The binder covers a surface where a helix of the target lies alongside the exposed edge of a β-sheet, with a short loop at one side. The target is NADH dehydrogenase [ubiquinone] 1 alpha subcomplex subunit 2, an accessory subunit of mitochondrial complex I, and the binder is a nanobody (VHH).

Target sequence: MAGIRALGAGLKELRIHMCQKSPSSQGARDFMESFYVPLKQRNPELPILVRECSEIEPRLWARYGYGAETSVPLSNMNKESIMQKINEFASGPRMR

Starting nanobody: QVQLVESGGGLVQAGDSLRLSCAASGRTLSFLGMGWFRQALGKEREFVAVISLFEEKAYYTDSVKGRFTISRDNAKNTVYLQMNSLKPEDTAVYYCARRRTIGGDDYDEPSEYGYWGQGTQVTVSS

In silico complex, binder last:
């Protein structure tokens, strides 16, 4: 549960795509089992949209205001590293 | 692999109750919501009920509200549909389905479900 926190108002939406079967999505699936609920509890107004798609590589998307978006692949990333990426998106470079 | 197995269907008389079960294998996707659809002979598959994992909220089609209850047993990775006061128009093959999204609004669209069971027949005689 380390690293779960309020993510700040600059972040408007997170999206996570993953595959239910592939080994490359195992960390994303583990993240959902372990971290989704406490993260959502700390950020009740933040939409966190999750979609399963066959045969895709997992990916995290962040949306900020004014049409700004960024994304990162999650392939073979463990659940703790995924949480760290979310924290980086929330605390990293501001959109222009 | 996710496999969904329905059970509990059968032949009953109007006014009777049945409880359908849907057991899911594969823990990885247990966090996605589960729903029930039904398809009567010659008709399109229609939404019956869905329960979300995280919010414990259930949604029902209007024709079954007050008669059907969807519930979840997280320890057994199983979802139930308790069907009370059954009517002949409830006759259909009932399918269990796993949602493919969290946060989406189209819970009553079959396209929002990624995995389906084989179905169990419910027949309600008058």
């Amino acid at each position: 549960m380390a690293g779960i926190r309020a993510l700040g108002a600059g972040l408007k939406e997170l999206r996570i795509h993953m595959c239910q079967k592939s080994p490359s999505s195992q960390g994303a699936r583990d993240f959902m089992e372990s971290f989704y609920v406490p993260l959502k509890q700390r950020n009740p107004e933040l939409p966190i949209l999750v979609r399963e798609c066959s045969e895709i590589e997992p990916r995290l998307w962040a949306r900020y205001g004014y049409g700004a978006e960024t994304s990162v692949p999650l392939s073979n990333m463990n659940k703790e590293s995924i949480m760290q990426k979310i924290n980086e998106f929330a605390s990293g470079p501001r959109m222009r | 692999q996710v496999q969904l197995v329905e059970s509990g269907g059968g032949l009953v008389q109007a006014g009777d109750s049945l409880r359908l079960s849907c057991a899911a294998s594969g823990r990885t996707l247990s966090f996605l919501g589960m729903g029930w659809f039904r398809q009567a002979l010659g008709k399109e598959r229609e939404f019956v009920a869905v329960i979300s994992l995280f919010e414990e909220k259930a949604y029902y089609t209007d024709s079954v509200k007050g008669r059907f209850t969807i519930s979840r047993d997280n320890a057994k990775n199983t979802v139930y549909l308790q069907m009370n006061s059954l009517k002949p128009e409830d006759t259909a093959v009932y399918y269990c389905a796993r949602r493919r999204t969290i946060g989406g609004d189209d819970y009553d669209e079959p396209s929002e479900y990624g995995y389906w069971g084989q179905g169990t027949q419910v027949t309600v005689s008058s």

Every structure here, and every gain, loss or neutral effect, is a computational estimate rather than a measurement. Residues are numbered sequentially along each chain, not by an antibody scheme. All mutations are in the nanobody, and each variant is compared with the parent sequence, the best design up to that point.

With tyrosine in place of Arg100 and arginine in place of Tyr115, both in CDR3, the first variant scores below the parent sequence. In the parent, Arg100 forms a salt bridge and backbone hydrogen bonds with target Glu52, while Tyr115 hydrogen-bonds to target Gln20. The variant cannot be placed reliably on the target. Losing those polar links may be the cause, but neither mutation can be blamed individually, and both are dropped.

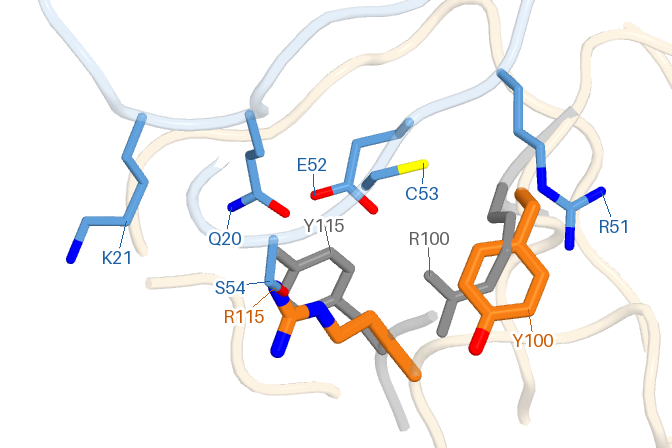
Tyrosine in place of Arg100 and arginine in place of Tyr115 near target Gln20, Arg51 and Glu52, with old side chains gray, new ones orange and target residues blue. Only one of the repeated predictions is pictured each time, with dashes for its possible hydrogen bonds; only those that persist from model to model count as bonds in the text.

Valine in place of Phe31, in CDR1, outperforms the parent in silico. The phenylalanine lies against Met32 and Glu33 of the target helix, whereas valine meets Tyr36. Binder Leu29 moves from target Gln20 to Arg29, binder Arg98 gains a salt bridge to target Glu52, and binder Tyr115 loses its hydrogen bond. The smaller side chain may let the loops settle differently against the helix. Val31 is carried forward.

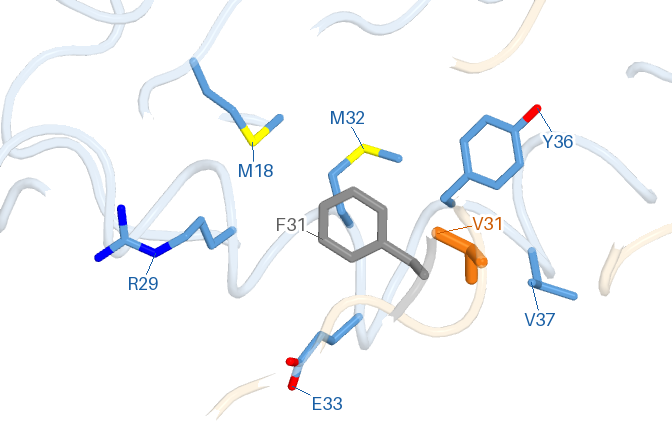
Valine in place of Phe31, with target Met32, Glu33 and Tyr36.

Phenylalanine in place of Arg27 (CDR1), together with isoleucine in place of Tyr115, scores far below the parent. Arg27 forms salt bridges with Asp30 and Glu33 on the target helix, which an aromatic ring cannot do, and Tyr115 rests against target Gln20. The variant has no dependable modelled arrangement, so the cost of each mutation is unknown.

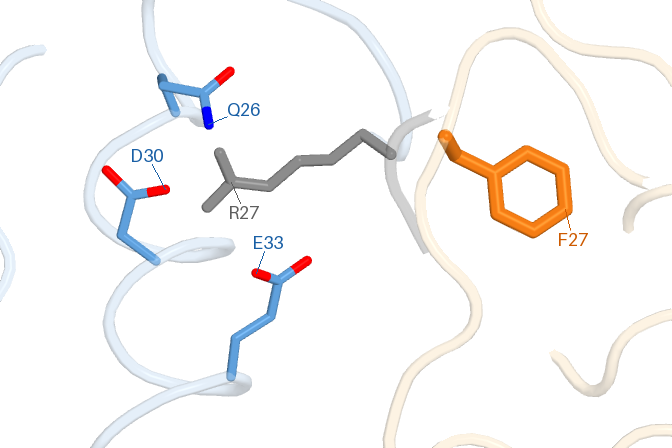
Phenylalanine in place of Arg27, near target Gln26, Asp30 and Glu33.

A variant with phenylalanine in place of Leu32, in CDR1, scores far above the parent. Leucine reaches only target Glu52, while the ring also covers Val50, although binder Leu29 loses touch with target Arg29. A broad, flat side chain probably buries the nonpolar surface of the sheet more completely. Phe32 joins the parent sequence.

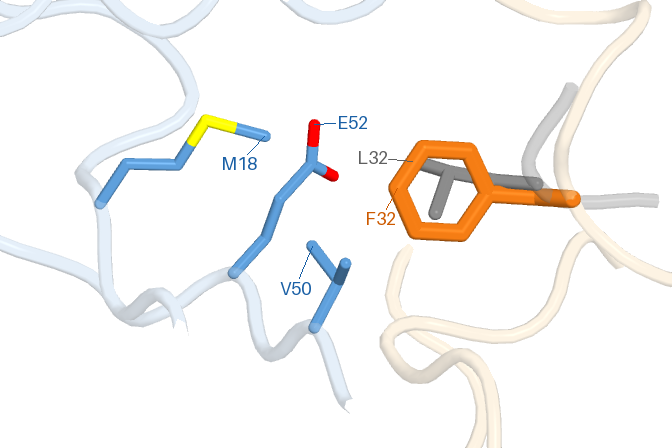
Phenylalanine in place of Leu32, with target Met18, Val50 and Glu52.

In CDR2, tyrosine in place of Phe54 scores about level with the parent. Phenylalanine lies across Tyr36, Val37 and Lys40 of the target helix. Tyrosine keeps only Lys40, while binder Phe32 picks up target Met18. The added hydroxyl seems to offer no net benefit, and Phe54 stays.

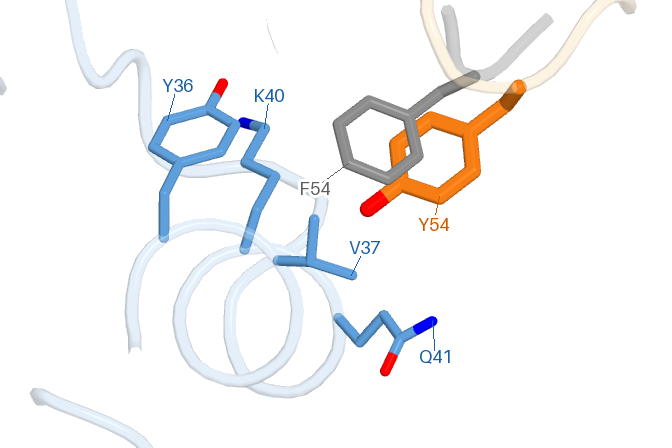
Tyrosine in place of Phe54, beside target Tyr36, Val37, Lys40 and Gln41.

Combining glutamate in place of Arg100 with tyrosine in place of Glu112, both in CDR3, underperforms the parent in silico by a wide margin. Glu100 keeps the backbone hydrogen bond to target Glu52 but gives up the contact with Arg51, and Tyr112 cannot replace the salt bridge from Glu112 to that same arginine. Binder Val31 and Phe32 also lose target Tyr36 and Val50, respectively. Any relief from separating the like charges of binder Arg100 and target Arg51 appears to be outweighed.

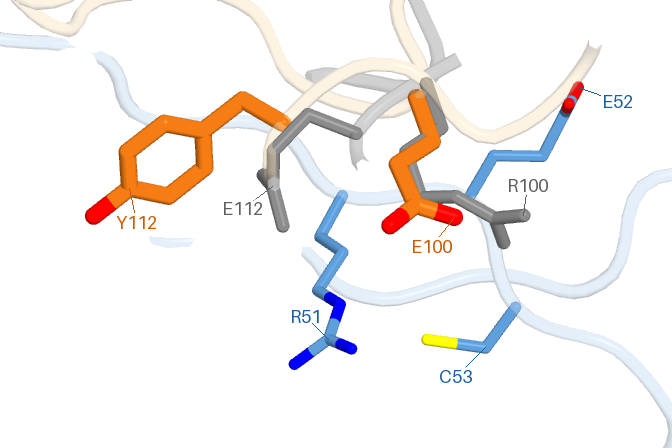
Glutamate in place of Arg100 and tyrosine in place of Glu112, near target Arg51 and Glu52.

Asparagine in place of Thr101, in CDR3, scores far below the parent. Both residues lie against target Arg51, so the contacts do not explain the drop. One possibility is backbone shape: the flanking binder residues hydrogen-bond to the target strand, and β-branched threonine favors such an extended conformation more than asparagine does.

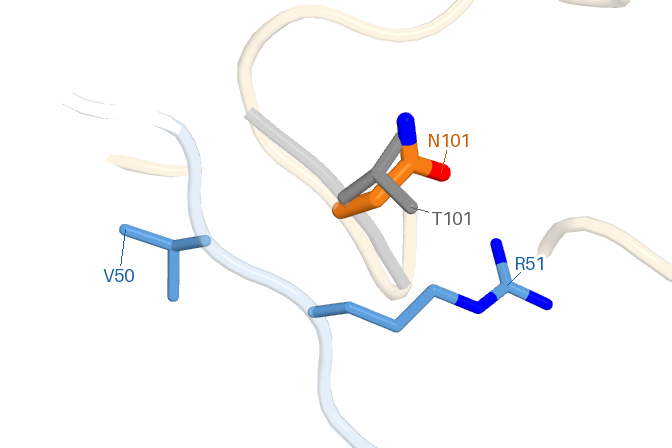
Asparagine in place of Thr101, with target Val50 and Arg51.

With arginine in place of Met34 (CDR1) and valine in place of Thr101, the variant outperforms the parent in silico. Position 34 makes no lasting contact with the target before or after. Valine sits against target Arg51 as threonine does, keeping the branched shape while exchanging a hydroxyl for a methyl. Elsewhere, binder Leu29, Phe32 and Phe54 gain contacts with target Arg29, Met18 and Gln41, respectively. The credit cannot be divided between the mutations, and both are carried forward.

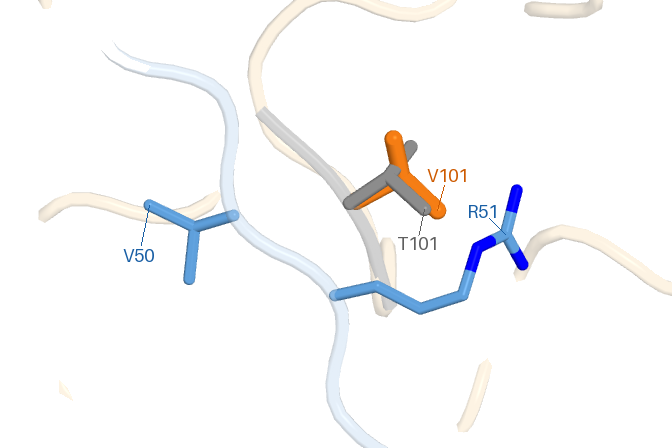
Valine in place of Thr101, with target Val50 and Arg51.

Tyrosine in place of Phe54, paired with arginine in place of Lys57 in the same loop, scores much like the parent. The tyrosine keeps target Lys40 and trades Val37 and Gln41 for Tyr36, apparently an even exchange. Neither basic residue at position 57 engages the target consistently. The parent sequence is unchanged.

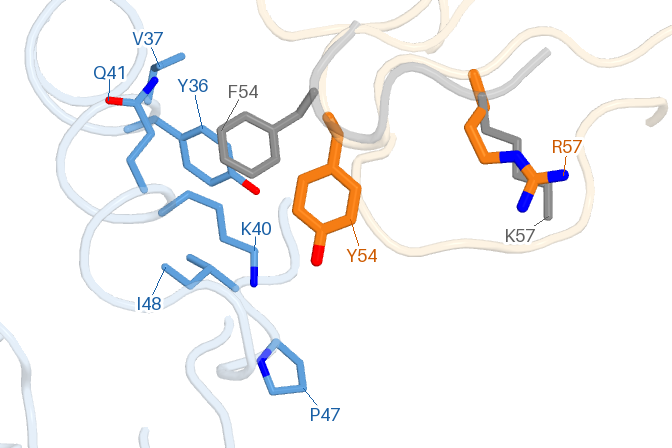
Tyrosine in place of Phe54 and arginine in place of Lys57, with target Tyr36, Val37, Lys40, Gln41 and Ile48.

In CDR3, methionine in place of Ile102 underperforms the parent in silico. Either residue touches target Tyr36 and Val50 and forms a backbone hydrogen bond with Val50, so the contacts alone offer no reason. The stiffer, branched isoleucine may fit between helix and strand better than flexible methionine.

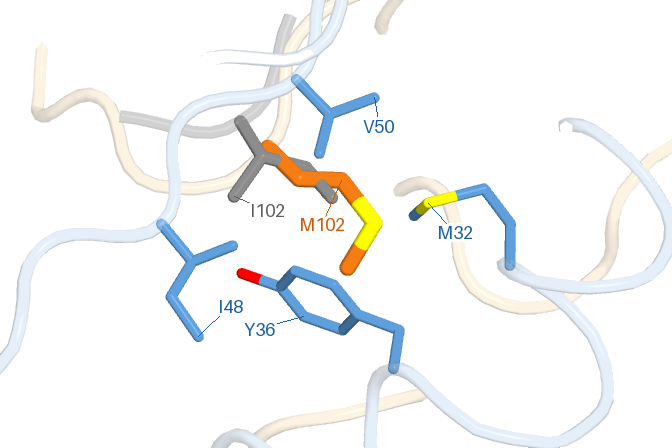
Methionine in place of Ile102, among target Met32, Tyr36, Ile48 and Val50.

Leucine in place of Phe32, a return to the starting residue, scores far below the parent. The ring spans target Met18, Val50 and Glu52, whereas leucine only grazes Glu52. Binder Arg27 also loses its salt bridge to target Glu33, and binder Phe54 its contact with target Gln41. The exchange tells the same story in both directions, suggesting that the ring helps seat the wider interface.

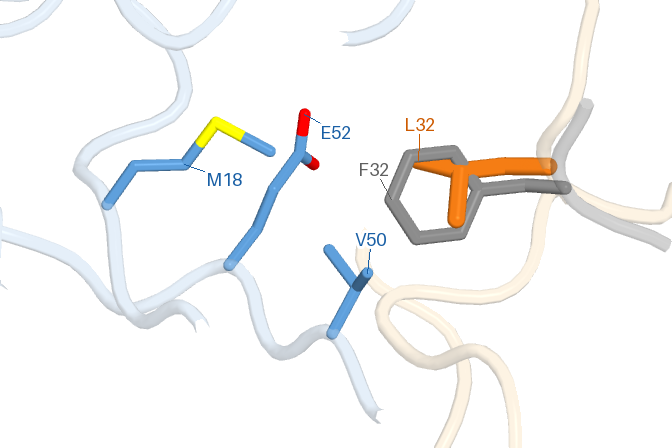
Leucine in place of Phe32, with target Met18, Val50 and Glu52.

Histidine in place of Tyr115 performs on a par with the parent in silico. The smaller ring still meets target Gln20 and adds a hydrogen bond to Glu52, while binder Phe54 loses target Gln41. A new hydrogen bond may gain little when it replaces bonds to water. Tyr115 is retained.

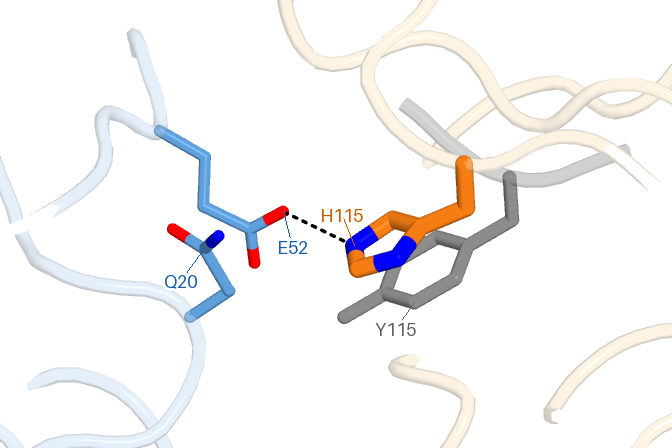
Histidine in place of Tyr115, near target Gln20 and Glu52.

With leucine in place of Phe54, the variant scores about the same as the parent. Leucine leans on target Tyr36 instead of Val37, Lys40 and Gln41. This part of the helix seems to accept an aliphatic side chain as readily as a ring, and the mutation is not adopted.

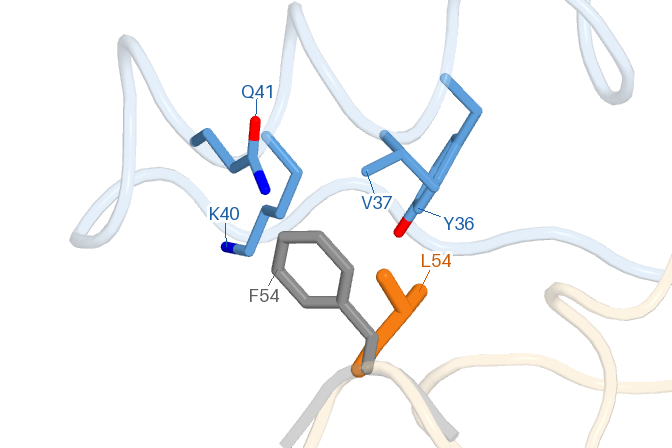
Leucine in place of Phe54, beside target Tyr36, Val37, Lys40 and Gln41.

Aspartate in place of Arg27, along with asparagine in place of Gly103 (CDR3), greatly underperforms the parent in silico. Arg27 pairs with target Asp30 and Glu33, which an aspartate would be expected to repel. Gly103 just brushes target Leu49 and may leave little room for a side chain. The variant's placement is too uncertain to test either idea.

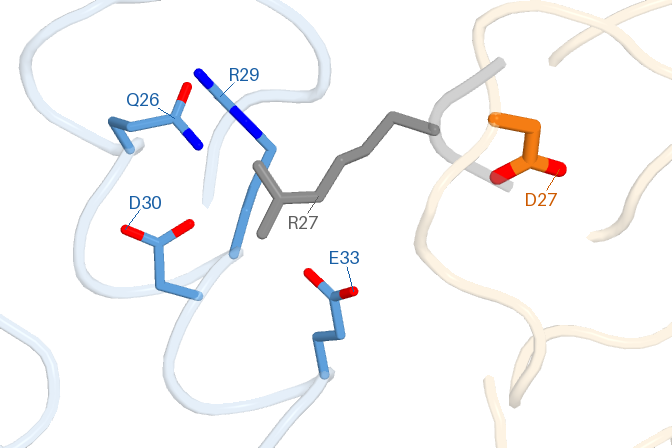
Aspartate in place of Arg27, near target Gln26, Arg29, Asp30 and Glu33.

Glutamate in place of Gly103, on its own, scores far below the parent. The faint contact with target Leu49 disappears and glutamate finds no stable partner, a change too small to explain the result. The loop may depend on the small size or backbone freedom of glycine next to binder Ile102.

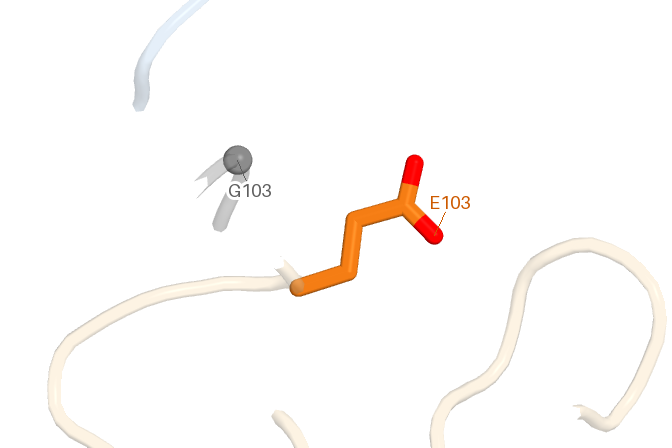
Glutamate in place of Gly103, with the parent binder laid onto the variant's pose.

Lysine in place of Arg27 scores roughly even with the parent. Arginine bridges to target Asp30 and Glu33 but also sits near the like charge of Arg29, while lysine holds no persistent contact. Those salt bridges therefore look dispensable, at least when the positive charge remains. Arg27 stays.

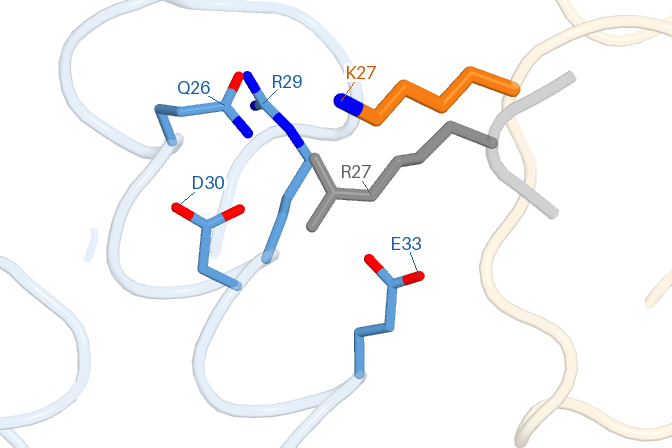
Lysine in place of Arg27, near target Gln26, Arg29, Asp30 and Glu33.

A variant carrying tyrosine in place of Phe54 and tryptophan in place of Tyr115 about matches the parent in silico. Tyr54 again meets target Tyr36 and Lys40, and the indole rests on target Gln20 as the original ring does. Both sites appear to tolerate a larger aromatic group, and neither mutation is kept.

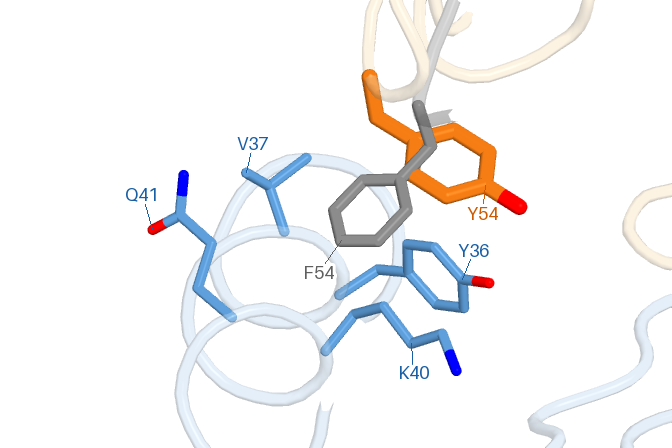
Tyrosine in place of Phe54, with target Tyr36, Val37, Lys40 and Gln41.

Isoleucine in place of Val101 scores neither clearly above nor below the parent. Both lie against target Arg51, and the extra carbon brings no evident gain. This fits a preference for β-branching, which threonine, valine and isoleucine share and asparagine lacks. Val101 remains.

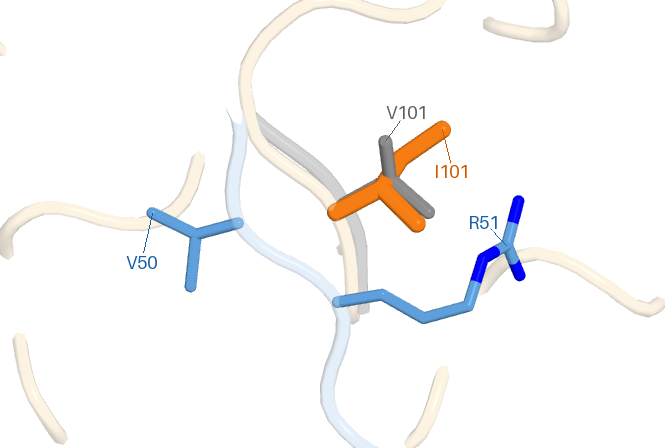
Isoleucine in place of Val101, with target Val50 and Arg51.

The best design overall has valine in place of Phe31, phenylalanine in place of Leu32, arginine in place of Met34 and valine in place of Thr101. It scores far above the starting nanobody, and its interface is predicted with confidence.

Final sequence: QVQLVESGGGLVQAGDSLRLSCAASGRTLSVFGRGWFRQALGKEREFVAVISLFEEKAYYTDSVKGRFTISRDNAKNTVYLQMNSLKPEDTAVYYCARRRVIGGDDYDEPSEYGYWGQGTQVTVSS

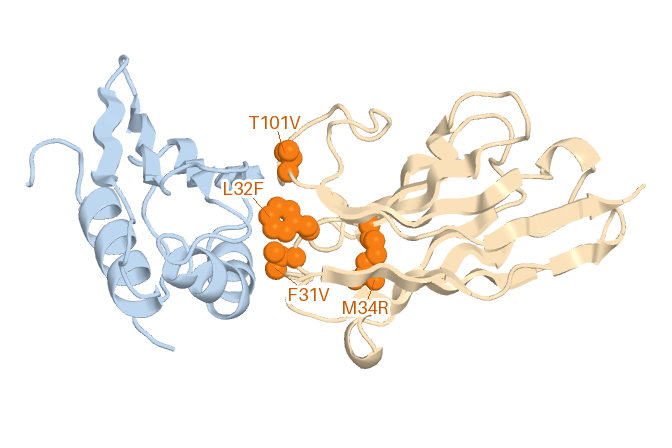
The whole final complex, with the target pale blue, the binder pale orange and side chains that differ from the start as orange spheres.

Against this target, the predictions favor a binder that pairs its backbone with the sheet edge and covers the nonpolar surface beside it. In CDR3, Arg100 and Ile102 hydrogen-bond to the backbone of target Glu52 and Val50, with a β-branched residue preferred at 101, isoleucine over methionine at 102, and glycine at 103. Binder Arg98 and Glu112 add salt bridges to target Glu52 and Arg51, though neither is tested alone. In CDR1, the clearest preference is for phenylalanine at 32, over target Met18, Val50 and Glu52, accompanied by a compact valine at 31 against target Tyr36.

Other binder positions look more permissive: 54 accepts phenylalanine, tyrosine or leucine, 115 accepts tyrosine, histidine or tryptophan, and 27 accepts arginine or lysine. The predictions argue against phenylalanine at 31, leucine at 32, asparagine at 101 and glutamate at 103. On the weaker evidence of paired mutations, they also disfavor giving up the positive charge at 27, the ring at 115, or the charged side chains of Arg100 and Glu112.